User: How does the starting design sit on its target, a retrotransposon Copia-like N-terminal domain-containing protein from Brassica oleracea var. oleracea?

The target sequence is: MANIEKLQFPALKITGESYIGWVTNVKPYIVMKKITETVKIGNKSSPEHIAEAIIFLKKHLDENLTHDYARVEDSAELWQTLKERFDNQREVNLPHAL

The binder is an antibody Fv: VH: EVQLVESGGGLIQPGGSLRLSCAASGLTFSDYIFSWVRQAPGKGLEWVSVIYPDGTTDYADSVKGRFTISRDNSKNTLYLQMNSLRAEDTAVYYCARSNWAFHSWGQGTLVTVSS VL: DIQMTQSPSSLSASVGDRVTITCQASQDILDWLNWYQQKPGKAPKLLIYDATNLQTGVPSRFSGSGSGTDFTFTISSLQPEDIATYYCQQVESPEPTFGQGTRLEIK

Predicted starting complex, target first:
Amino acid sequence: MANIEKLQFPALKITGESYIGWVTNVKPYIVMKKITETVKIGNKSSPEHIAEAIIFLKKHLDENLTHDYARVEDSAELWQTLKERFDNQREVNLPHAL
Amino acid sequence: EVQLVESGGGLIQPGGSLRLSCAASGLTFSDYIFSWVRQAPGKGLEWVSVIYPDGTTDYADSVKGRFTISRDNSKNTLYLQMNSLRAEDTAVYYCARSNWAFHSWGQGTLVTVSS
Amino acid sequence: DIQMTQSPSSLSASVGDRVTITCQASQDILDWLNWYQQKPGKAPKLLIYDATNLQTGVPSRFSGSGSGTDFTFTISSLQPEDIATYYCQQVESPEPTFGQGTRLEIK
């Protein structure tokens, strides 16, 4: 059973309300894949690890976001850009009780 | 409400085997990441193992090769098979829902390994 | 392997005091650090995730700050029910590690 053959959780929607749920599901998988350096600005990750991160992150974006970021090839840039765009709702987007 | 209940702890001699269970309710079990965490008497917390929804597992170096985490989604139950037990494995063992932060914990089950 | 060092290992304080516990990581862990409270005989309870976010139902007197390697946990006005051991936990690496714990007592 391959780890990423199927979408494991809902894709991030362009409307942004799903960001907290999305990011809390994405983080454990990038940790499991041992590619967390690829989302740190200024990292020296191999092209292979960066590609793995990019594919995984983009696979979990909705169609509109995928088009918006189609030309982004730096995983740290993508990560930070999504955070800046969508994590501005931290005060109202606390995790649910589950 | 999420509930996790561990069982299967007890007294065992070094070299023995024991299987812990963690029964889960109040959640869609197959969607979640689960971990085992242990705490030796009077000591701090030590992560032991994790299992992901797709069946991927990982282990702390101290237990790798001796412990096996597994899940049975049809029974909403998490397992830890512990083989070749050593005195230093003596601890309270907790199961936890660990998708990122460890949000829900069981009450723990005590495993004592002594001659 | 990422080492988490908590300071102090124990402390005593009076009801109403501001209590501060620090946690230092051996390498950059972003803000991927959680804080837990454990009362005697009980399982740990999540208080704060990702360094600063209060878990639902946790009183506002608890707070966290920091990023990178240096993190701080604060109780703004200590209450009797806050007697516990507190643990930080990094989740940046595949093997999450806990600090050694800080035991908090009331004078």
């Amino acid at each position: 059973m391959a780890n990423i053959e199927k979408l494991q959780f809902p894709a991030l929607k362009i409307t942004g309300e799903s960001y907290i749920g999305w990011v809390t599901n994405v983080k454990p998988y990038i940790v499991m894949k041992k590619i967390t350096e690829t989302v740190k600005i200024g990292n020296k990750s191999s092209p292979e690890h960066i590609a793995e991160a990019i594919i995984f992150l983009k696979k979990h974006l909705d169609e509109n976001l995928t088009h918006d970021y189609a030309r982004v090839e730096d995983s740290a840039e993508l990560w930070q850009t999504l955070k800046e765009r969508f994590d501005n709702q931290r005060e109202v987007n606390l995790p649910h009780a589950l | 409400e999420v509930q996790l209940v561990e069982s299967g702890g007890g007294l065992i001699q070094p070299g023995g085997s024991l299987r812990l269970s963690c029964a889960a309710s109040g959640l869609t079990f197959s969607d979640y990441i689960f971990s085992w965490v242990r705490q030796a008497p009077g000591k701090g917390l030590e992560w032991v193992s994790v299992i992901y929804p797709d069946g991927t597992t990982d282990y702390a170096d101290s237990v790798k090769g001796r412990f096996t985490i597994s899940r049975d989604n049809s029974k909403n139950t998490l397992y830890l098979q512990m083989n070749s037990l050593r005195a230093e494995d003596t601890a309270v063992y907790y199961c936890a829902r660990s998708n990122w932060a460890f949000h829900s914990w069981g009450q723990g089950t005590l495993v004592t390994v002594s001659s | 392997d990422i080492q988490m060092t908590q300071s102090p290992s124990s402390l005593s304080a009076s009801v109403g005091d501001r209590v501060t516990i620090t946690c230092q990581a051996s390498q950059d862990i972003l803000d991927w650090l959680n804080w837990y409270q454990q009362k005697p005989g009980k399982a740990p309870k999540l208080l704060i995730y990702d360094a600063t976010n209060l878990q639902t139902g946790v009183p506002s007197r608890f707070s966290g700050s920091g990023s990178g390697t240096d993190f701080t946990f604060t109780i703004s006005s200590l209450q009797p029910e806050d007697i516990a051991t507190y643990y930080c936990q990094q989740v940046e690496s595949p093997e999450p590690t806990f600090g050694q714990g800080t035991r908090l007592e009331i004078k």

Expert: All structures and outcomes here are model predictions, and experiments could show something different. Numbering runs sequentially along each chain. Binder residues are marked heavy or light, and the rest belong to the target.

The Fv covers a mostly helical surface. Heavy Ile33 and Trp100 rest on target Pro28, and heavy Tyr52 and Thr56 on Met32. Light Trp32 lies against Lys27, Ile30, Val31, Thr36 and Trp79. Light Asp50 forms a salt bridge with Lys27, and light Glu92 forms one with Lys40.

User: What happens in the first round, with heavy Tyr52 to Phe in CDR-H2?

Expert: Predicted binding is about the same, so the starting design remains the current lead. Tyrosine packs against target Met32, while phenylalanine also reaches Pro28 and Tyr29. The hydroxyl appears dispensable on this largely nonpolar patch.

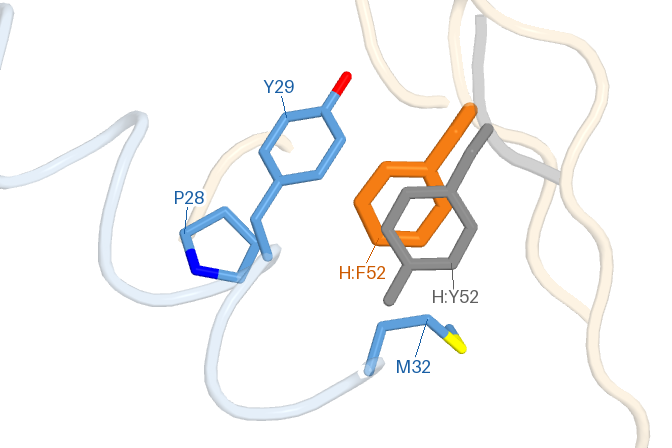
Heavy Tyr52 to Phe beside target Pro28, Tyr29 and Met32, with the old side chain gray, the new one orange and the target's residues blue. Throughout, dashed lines are the polar contacts of just the one model drawn; the description keeps to bonds found in a majority of the models.

User: What about heavy Asn99 to Thr, light Asp28 to Gly and light Glu92 to Leu together?

Expert: This variant is far less likely to bind, by the model, and is dropped. In the current lead, heavy Asn99 in CDR-H3 only grazes the target. Light Asp28 in CDR-L1 makes a backbone hydrogen bond with Lys40, and light Glu92 in CDR-L3 bonds to Thr36 and Lys40. The variant has no reliable placement. Removing both acids near Lys40 may contribute, but no single replacement can be blamed.

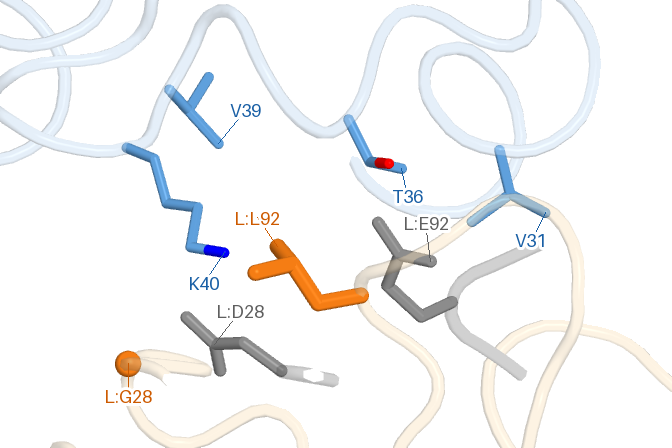
Light Glu92 to Leu and light Asp28 to Gly, with target Val31, Thr36, Val39 and Lys40.

User: How does light Trp32 to Lys, in CDR-L1, fare?

Expert: It is predicted to destabilize the complex severely and is not kept. Tryptophan covers a mostly hydrophobic patch including target Ile30, Val31 and Trp79, whereas the lysine variant cannot be positioned with confidence. Lysine probably fails to replace that broad packing, and it would bring a positive charge near Lys27.

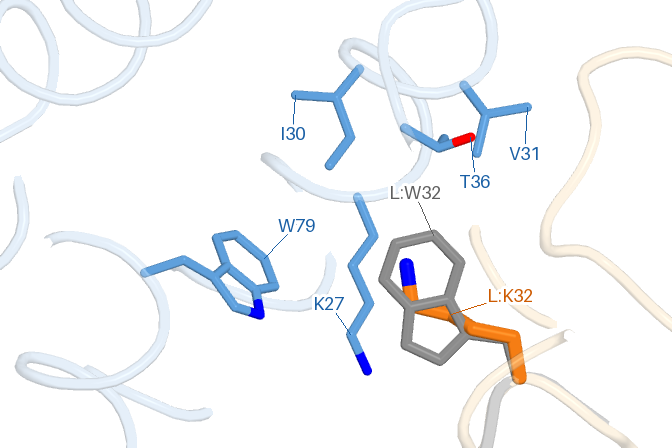
Light Trp32 to Lys, laid onto the earlier pose, with target Lys27, Ile30, Val31, Thr36 and Trp79.

User: And heavy Tyr52 to Leu?

Expert: The replacement is predicted to be harmless, with no gain, so the current lead stands. Leucine keeps tyrosine's contact with target Met32, though the pose shifts and heavy Thr56 loses its own contact there. Together with phenylalanine, this suggests that a sizeable hydrophobic side chain is enough.

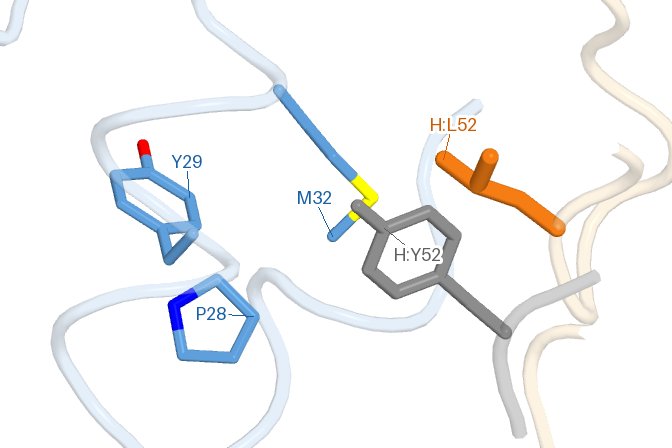
Heavy Tyr52 to Leu, with target Pro28, Tyr29 and Met32.

User: What does light Leu54 to Ala do in CDR-L2?

Expert: It leaves predicted binding essentially unchanged and is not adopted. Leucine has no steady contact with the target, and alanine only brushes Asn93. Heavy Trp100 picks up Thr24, to no evident benefit. This peripheral position seems to contribute little.

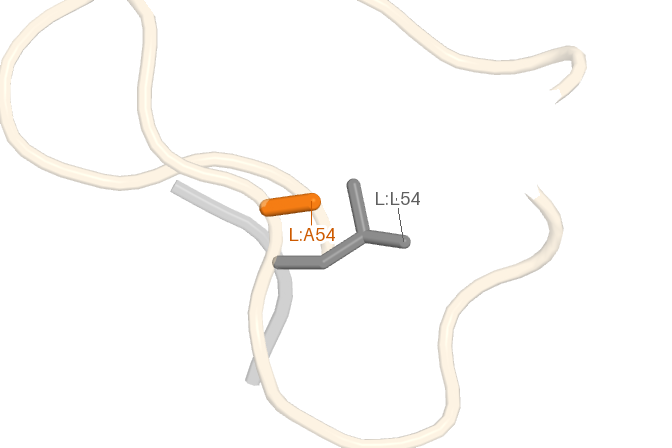
Light Leu54 to Ala, with no target residue close enough to be drawn.

User: What comes of heavy Trp100 to Gly, in CDR-H3?

Expert: The variant is predicted to bind more tightly and becomes the current lead. Tryptophan packs against target Lys27, Pro28 and Val31, while glycine hardly reaches Pro28. Lost contacts do not explain a gain. Possibly the large ring crowds the helix, or glycine lets the loop take a more comfortable shape.

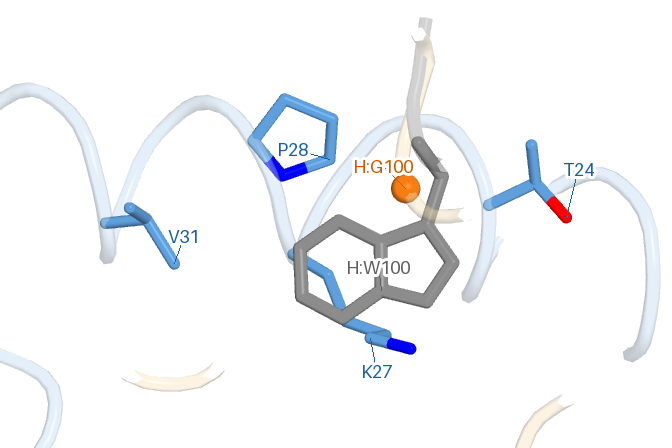
Heavy Trp100 to Gly, with target Thr24, Lys27, Pro28 and Val31.

User: How about light Asp50 to Gln, in CDR-L2?

Expert: That gives a poorer predicted binder, so aspartate stays. The salt bridge with target Lys27 disappears, glutamine makes only glancing contact with Val23 and Lys27, and the pose moves. A longer, neutral side chain may take up room here without offering a charge in return.

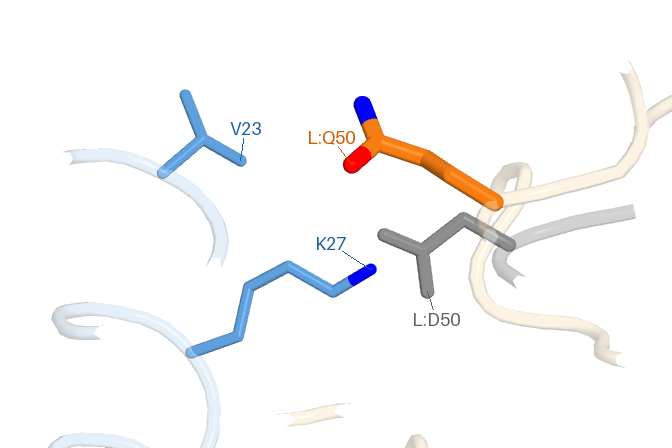
Light Asp50 to Gln, with target Val23 and Lys27.

User: What if heavy Tyr52 to Arg, heavy Thr56 to Val and light Ser93 to Phe are combined?

Expert: The combination is predicted to be very harmful and is discarded. In the current lead, heavy Tyr52 rests on target Pro28 and Met32, heavy Thr56 also meets Met32, and light Ser93 in CDR-L3 skims Val31. No dependable pose emerges for the variant. Arginine's charge could suit the nonpolar patch poorly, or phenylalanine could crowd Val31, but their effects cannot be separated.

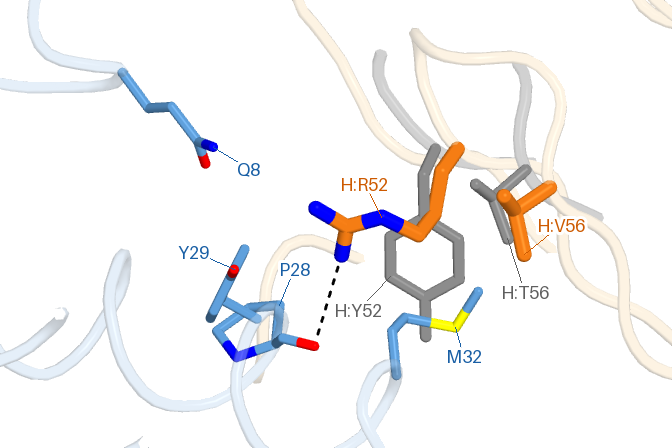
Heavy Tyr52 to Arg and heavy Thr56 to Val, with target Gln8, Pro28, Tyr29 and Met32.

User: Does heavy Pro53 to Val, in CDR-H2, change anything?

Expert: By the model, it is about as likely to bind, and proline is retained. Proline sits against target Leu7, whereas valine finds no steady partner as the pose shifts. That contact near the target's N-terminus looks expendable.

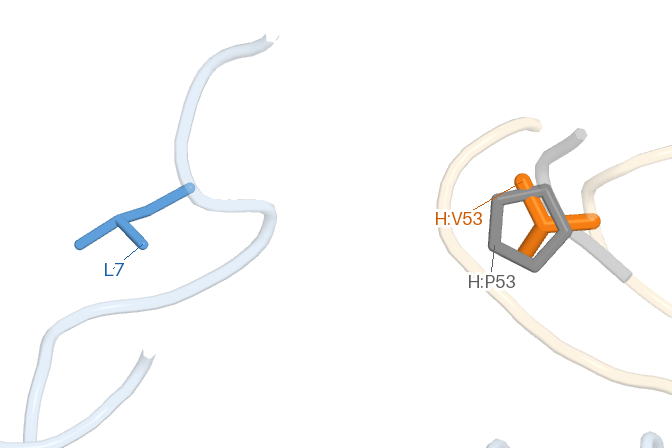
Heavy Pro53 to Val, with target Leu7.

User: What is the result of light Asp28 to Glu?

Expert: The predicted effect is neutral, and the current lead is unchanged. The backbone hydrogen bond with target Lys40 fades to a faint contact. As the pose shifts, light Glu92 and Pro94 lose packing on Lys40 and Lys34, respectively. Meanwhile heavy Ile33 and Tyr52 gain Tyr29, and heavy Tyr52 hydrogen-bonds to the Pro28 backbone. These gains and losses may cancel.

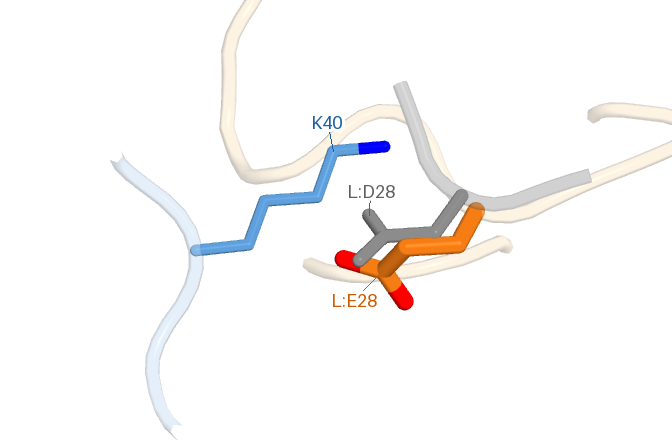
Light Asp28 to Glu, with target Lys40.

User: And light Tyr49 to Val, in the framework?

Expert: The model predicts no real difference in binding, so tyrosine stays. It lightly touches target Ile20, and valine just as lightly touches Thr24. Neither seems to bury much surface against this helix.

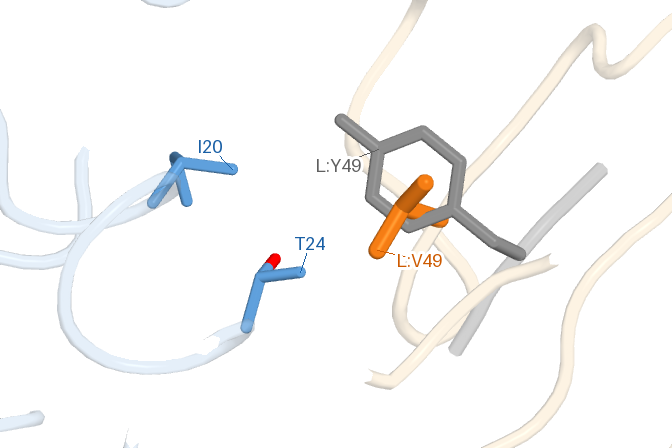
Light Tyr49 to Val, with target Ile20 and Thr24.

User: What does light Glu92 to Trp do?

Expert: It is predicted to stabilize the complex greatly, making this the current lead. Glutamate forms a salt bridge with target Lys40 but also sits near the like charge of Glu37. Tryptophan keeps the hydrogen bond to Thr36 and spreads over Thr36, Glu37, Val39 and Lys40. The pose adjusts, with light Asp28 packing against Lys40 and heavy Tyr52 bonding to the Pro28 backbone. Broader packing and relief from repulsion probably outweigh the lost salt bridge.

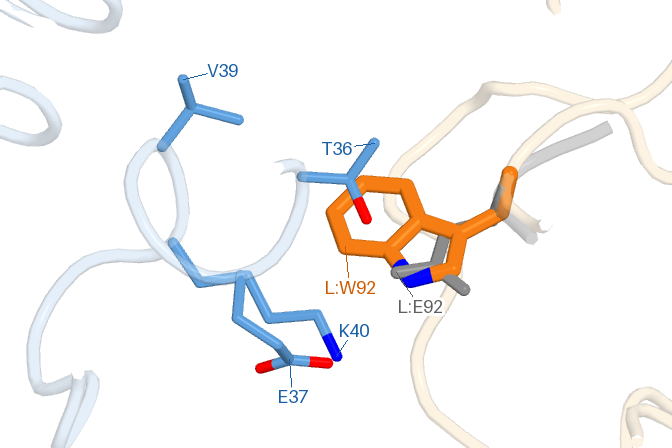
Light Glu92 to Trp, with target Thr36, Glu37, Val39 and Lys40.

User: How do heavy Thr56 to Trp, light Trp32 to Phe and light Asn53 to Tyr fare together?

Expert: They yield a better predicted binder, and all three enter the current lead. Heavy Trp56 rests on target Met32, as threonine does. Light Phe32 keeps Lys27 and Val31 but gives up Ile30, Thr36 and Trp79. In CDR-L2, where light Asn53 by now has no steady contact, tyrosine packs against Ile20, Gln89 and His96 and hydrogen-bonds to Asp87.

Nearby, light Asp50 gains packing on Lys27, while light Trp92 loses its Thr36 hydrogen bond and its Val39 contact. The tyrosine's reach is a plausible source of the gain, but credit belongs to the group.

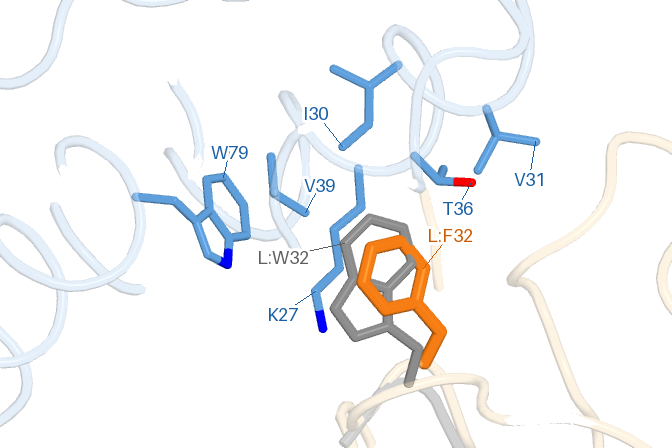
Light Trp32 to Phe, with target Lys27, Ile30, Val31, Thr36, Val39 and Trp79.

User: What about heavy Gly100 to Trp, restoring the starting residue?

Expert: This variant is predicted to bind more weakly, so glycine stays. Tryptophan presses on target Thr24 and Pro28, which glycine only brushes. The pose shifts, and although light Phe32 and Trp92 gain contacts, heavy Ile33 loses Pro28 and heavy Tyr52 loses its packing on Pro28 and Tyr29. Both comparisons at this position fit the idea that bulk keeps neighboring residues from seating well.

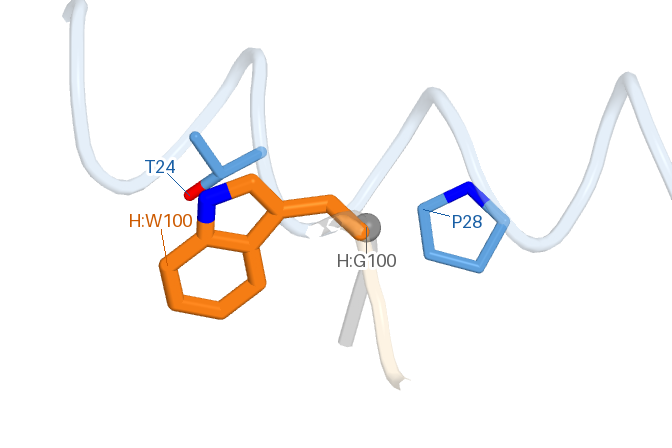
Heavy Gly100 to Trp, with target Thr24 and Pro28.

User: What happens with light Tyr49 to Ile?

Expert: It is predicted to be harmless but no help, and is not carried forward. Tyrosine now packs against target Ile20, whereas isoleucine only grazes Thr24. Light Tyr53 gains Arg90 and light Phe32 loses Val31. As with valine, the ring appears optional.

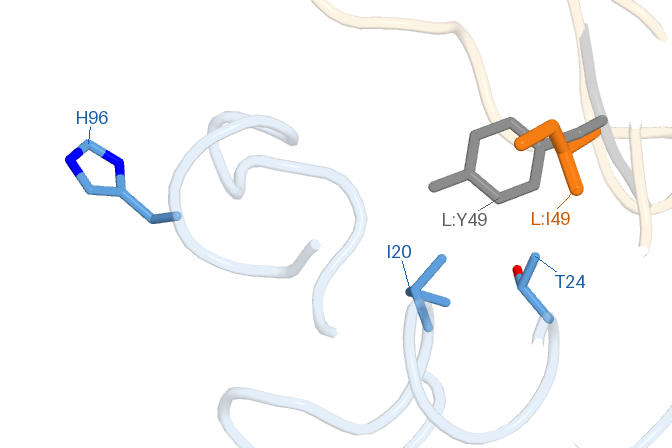
Light Tyr49 to Ile, with target Ile20, Thr24 and His96.

User: And light Leu54 to Thr?

Expert: Predicted binding holds level, as it does with alanine, and the current lead stands. Leucine's slight contact with target His96 vanishes, and threonine finds no lasting partner. The side chain probably lies too far out for its polarity to matter.

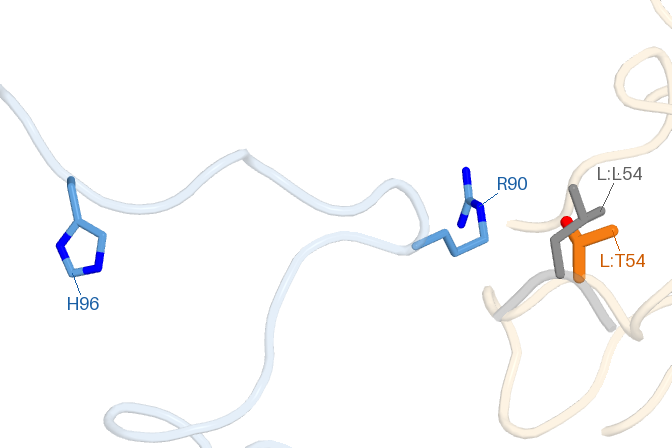
Light Leu54 to Thr, with target Arg90 and His96.

User: What does light Asp50 to Gly do?

Expert: The variant is more likely to bind, by the model, and takes over as the current lead. Aspartate's packing and salt bridge with target Lys27 give way to a slight touch. However, light Tyr49 gains Thr24, heavy Ile33 gains Tyr29, and light Phe32 trades Val31 for Trp79.

Glutamine also removes the charge yet is predicted to be harmful, so size may be the difference, with glycine letting its neighbors settle closer. The two are tried in different leads, which makes that inference tentative.

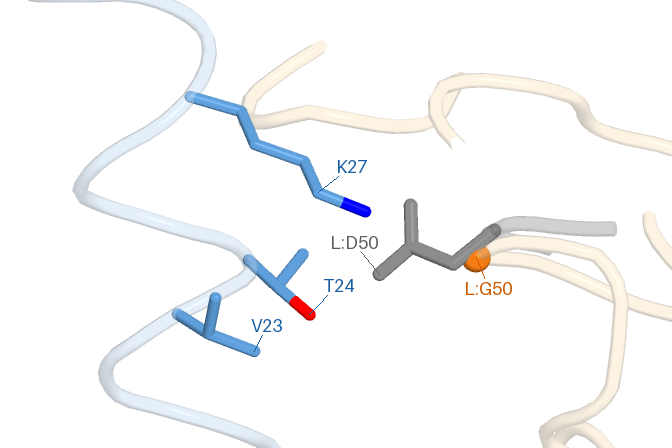
Light Asp50 to Gly, with target Val23, Thr24 and Lys27.

User: Which design comes out best overall?

Expert: The current lead does, and it is a far better predicted binder than the start, with a confidently modelled interface. It carries heavy Thr56 to Trp and Trp100 to Gly, plus light Trp32 to Phe, Asp50 to Gly, Asn53 to Tyr and Glu92 to Trp.

Its sequence is: VH: EVQLVESGGGLIQPGGSLRLSCAASGLTFSDYIFSWVRQAPGKGLEWVSVIYPDGWTDYADSVKGRFTISRDNSKNTLYLQMNSLRAEDTAVYYCARSNGAFHSWGQGTLVTVSS VL: DIQMTQSPSSLSASVGDRVTITCQASQDILDFLNWYQQKPGKAPKLLIYGATYLQTGVPSRFSGSGSGTDFTFTISSLQPEDIATYYCQQVWSPEPTFGQGTRLEIK

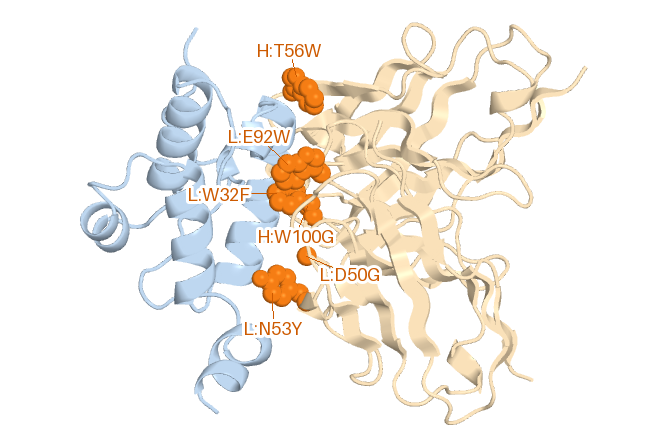
The whole final complex, with the target pale blue, the binder pale orange and side chains that differ from the start as orange spheres.

User: What does this target want from a binder?

Expert: The predictions favor hydrophobic cover along its helices. Heavy Ile33, Tyr52 and Trp56 cover target Pro28, Tyr29 and Met32, and phenylalanine or leucine is also tolerated at heavy 52. Light 32 suits an aromatic ring against Lys27, Ile30 and Trp79, with light Pro94 meeting Val31 and Lys34. The clearest single gain comes from tryptophan at light 92, across Thr36, Glu37 and Lys40.

Polar contacts frame this packing. Light Asp31 forms salt bridges with Lys27 and Lys83, light Asp28 makes a backbone hydrogen bond with Lys40, and light Tyr53 bonds to Asp87 while resting on Ile20. Light 49 and 54 tolerate the replacements tried.

The predictions also favor leaving room beside the helix bearing Lys27 and Pro28, with glycine at heavy 100 and light 50. They argue against tryptophan at heavy 100, glutamine at light 50, lysine at light 32, and an acid at light 92 next to target Glu37.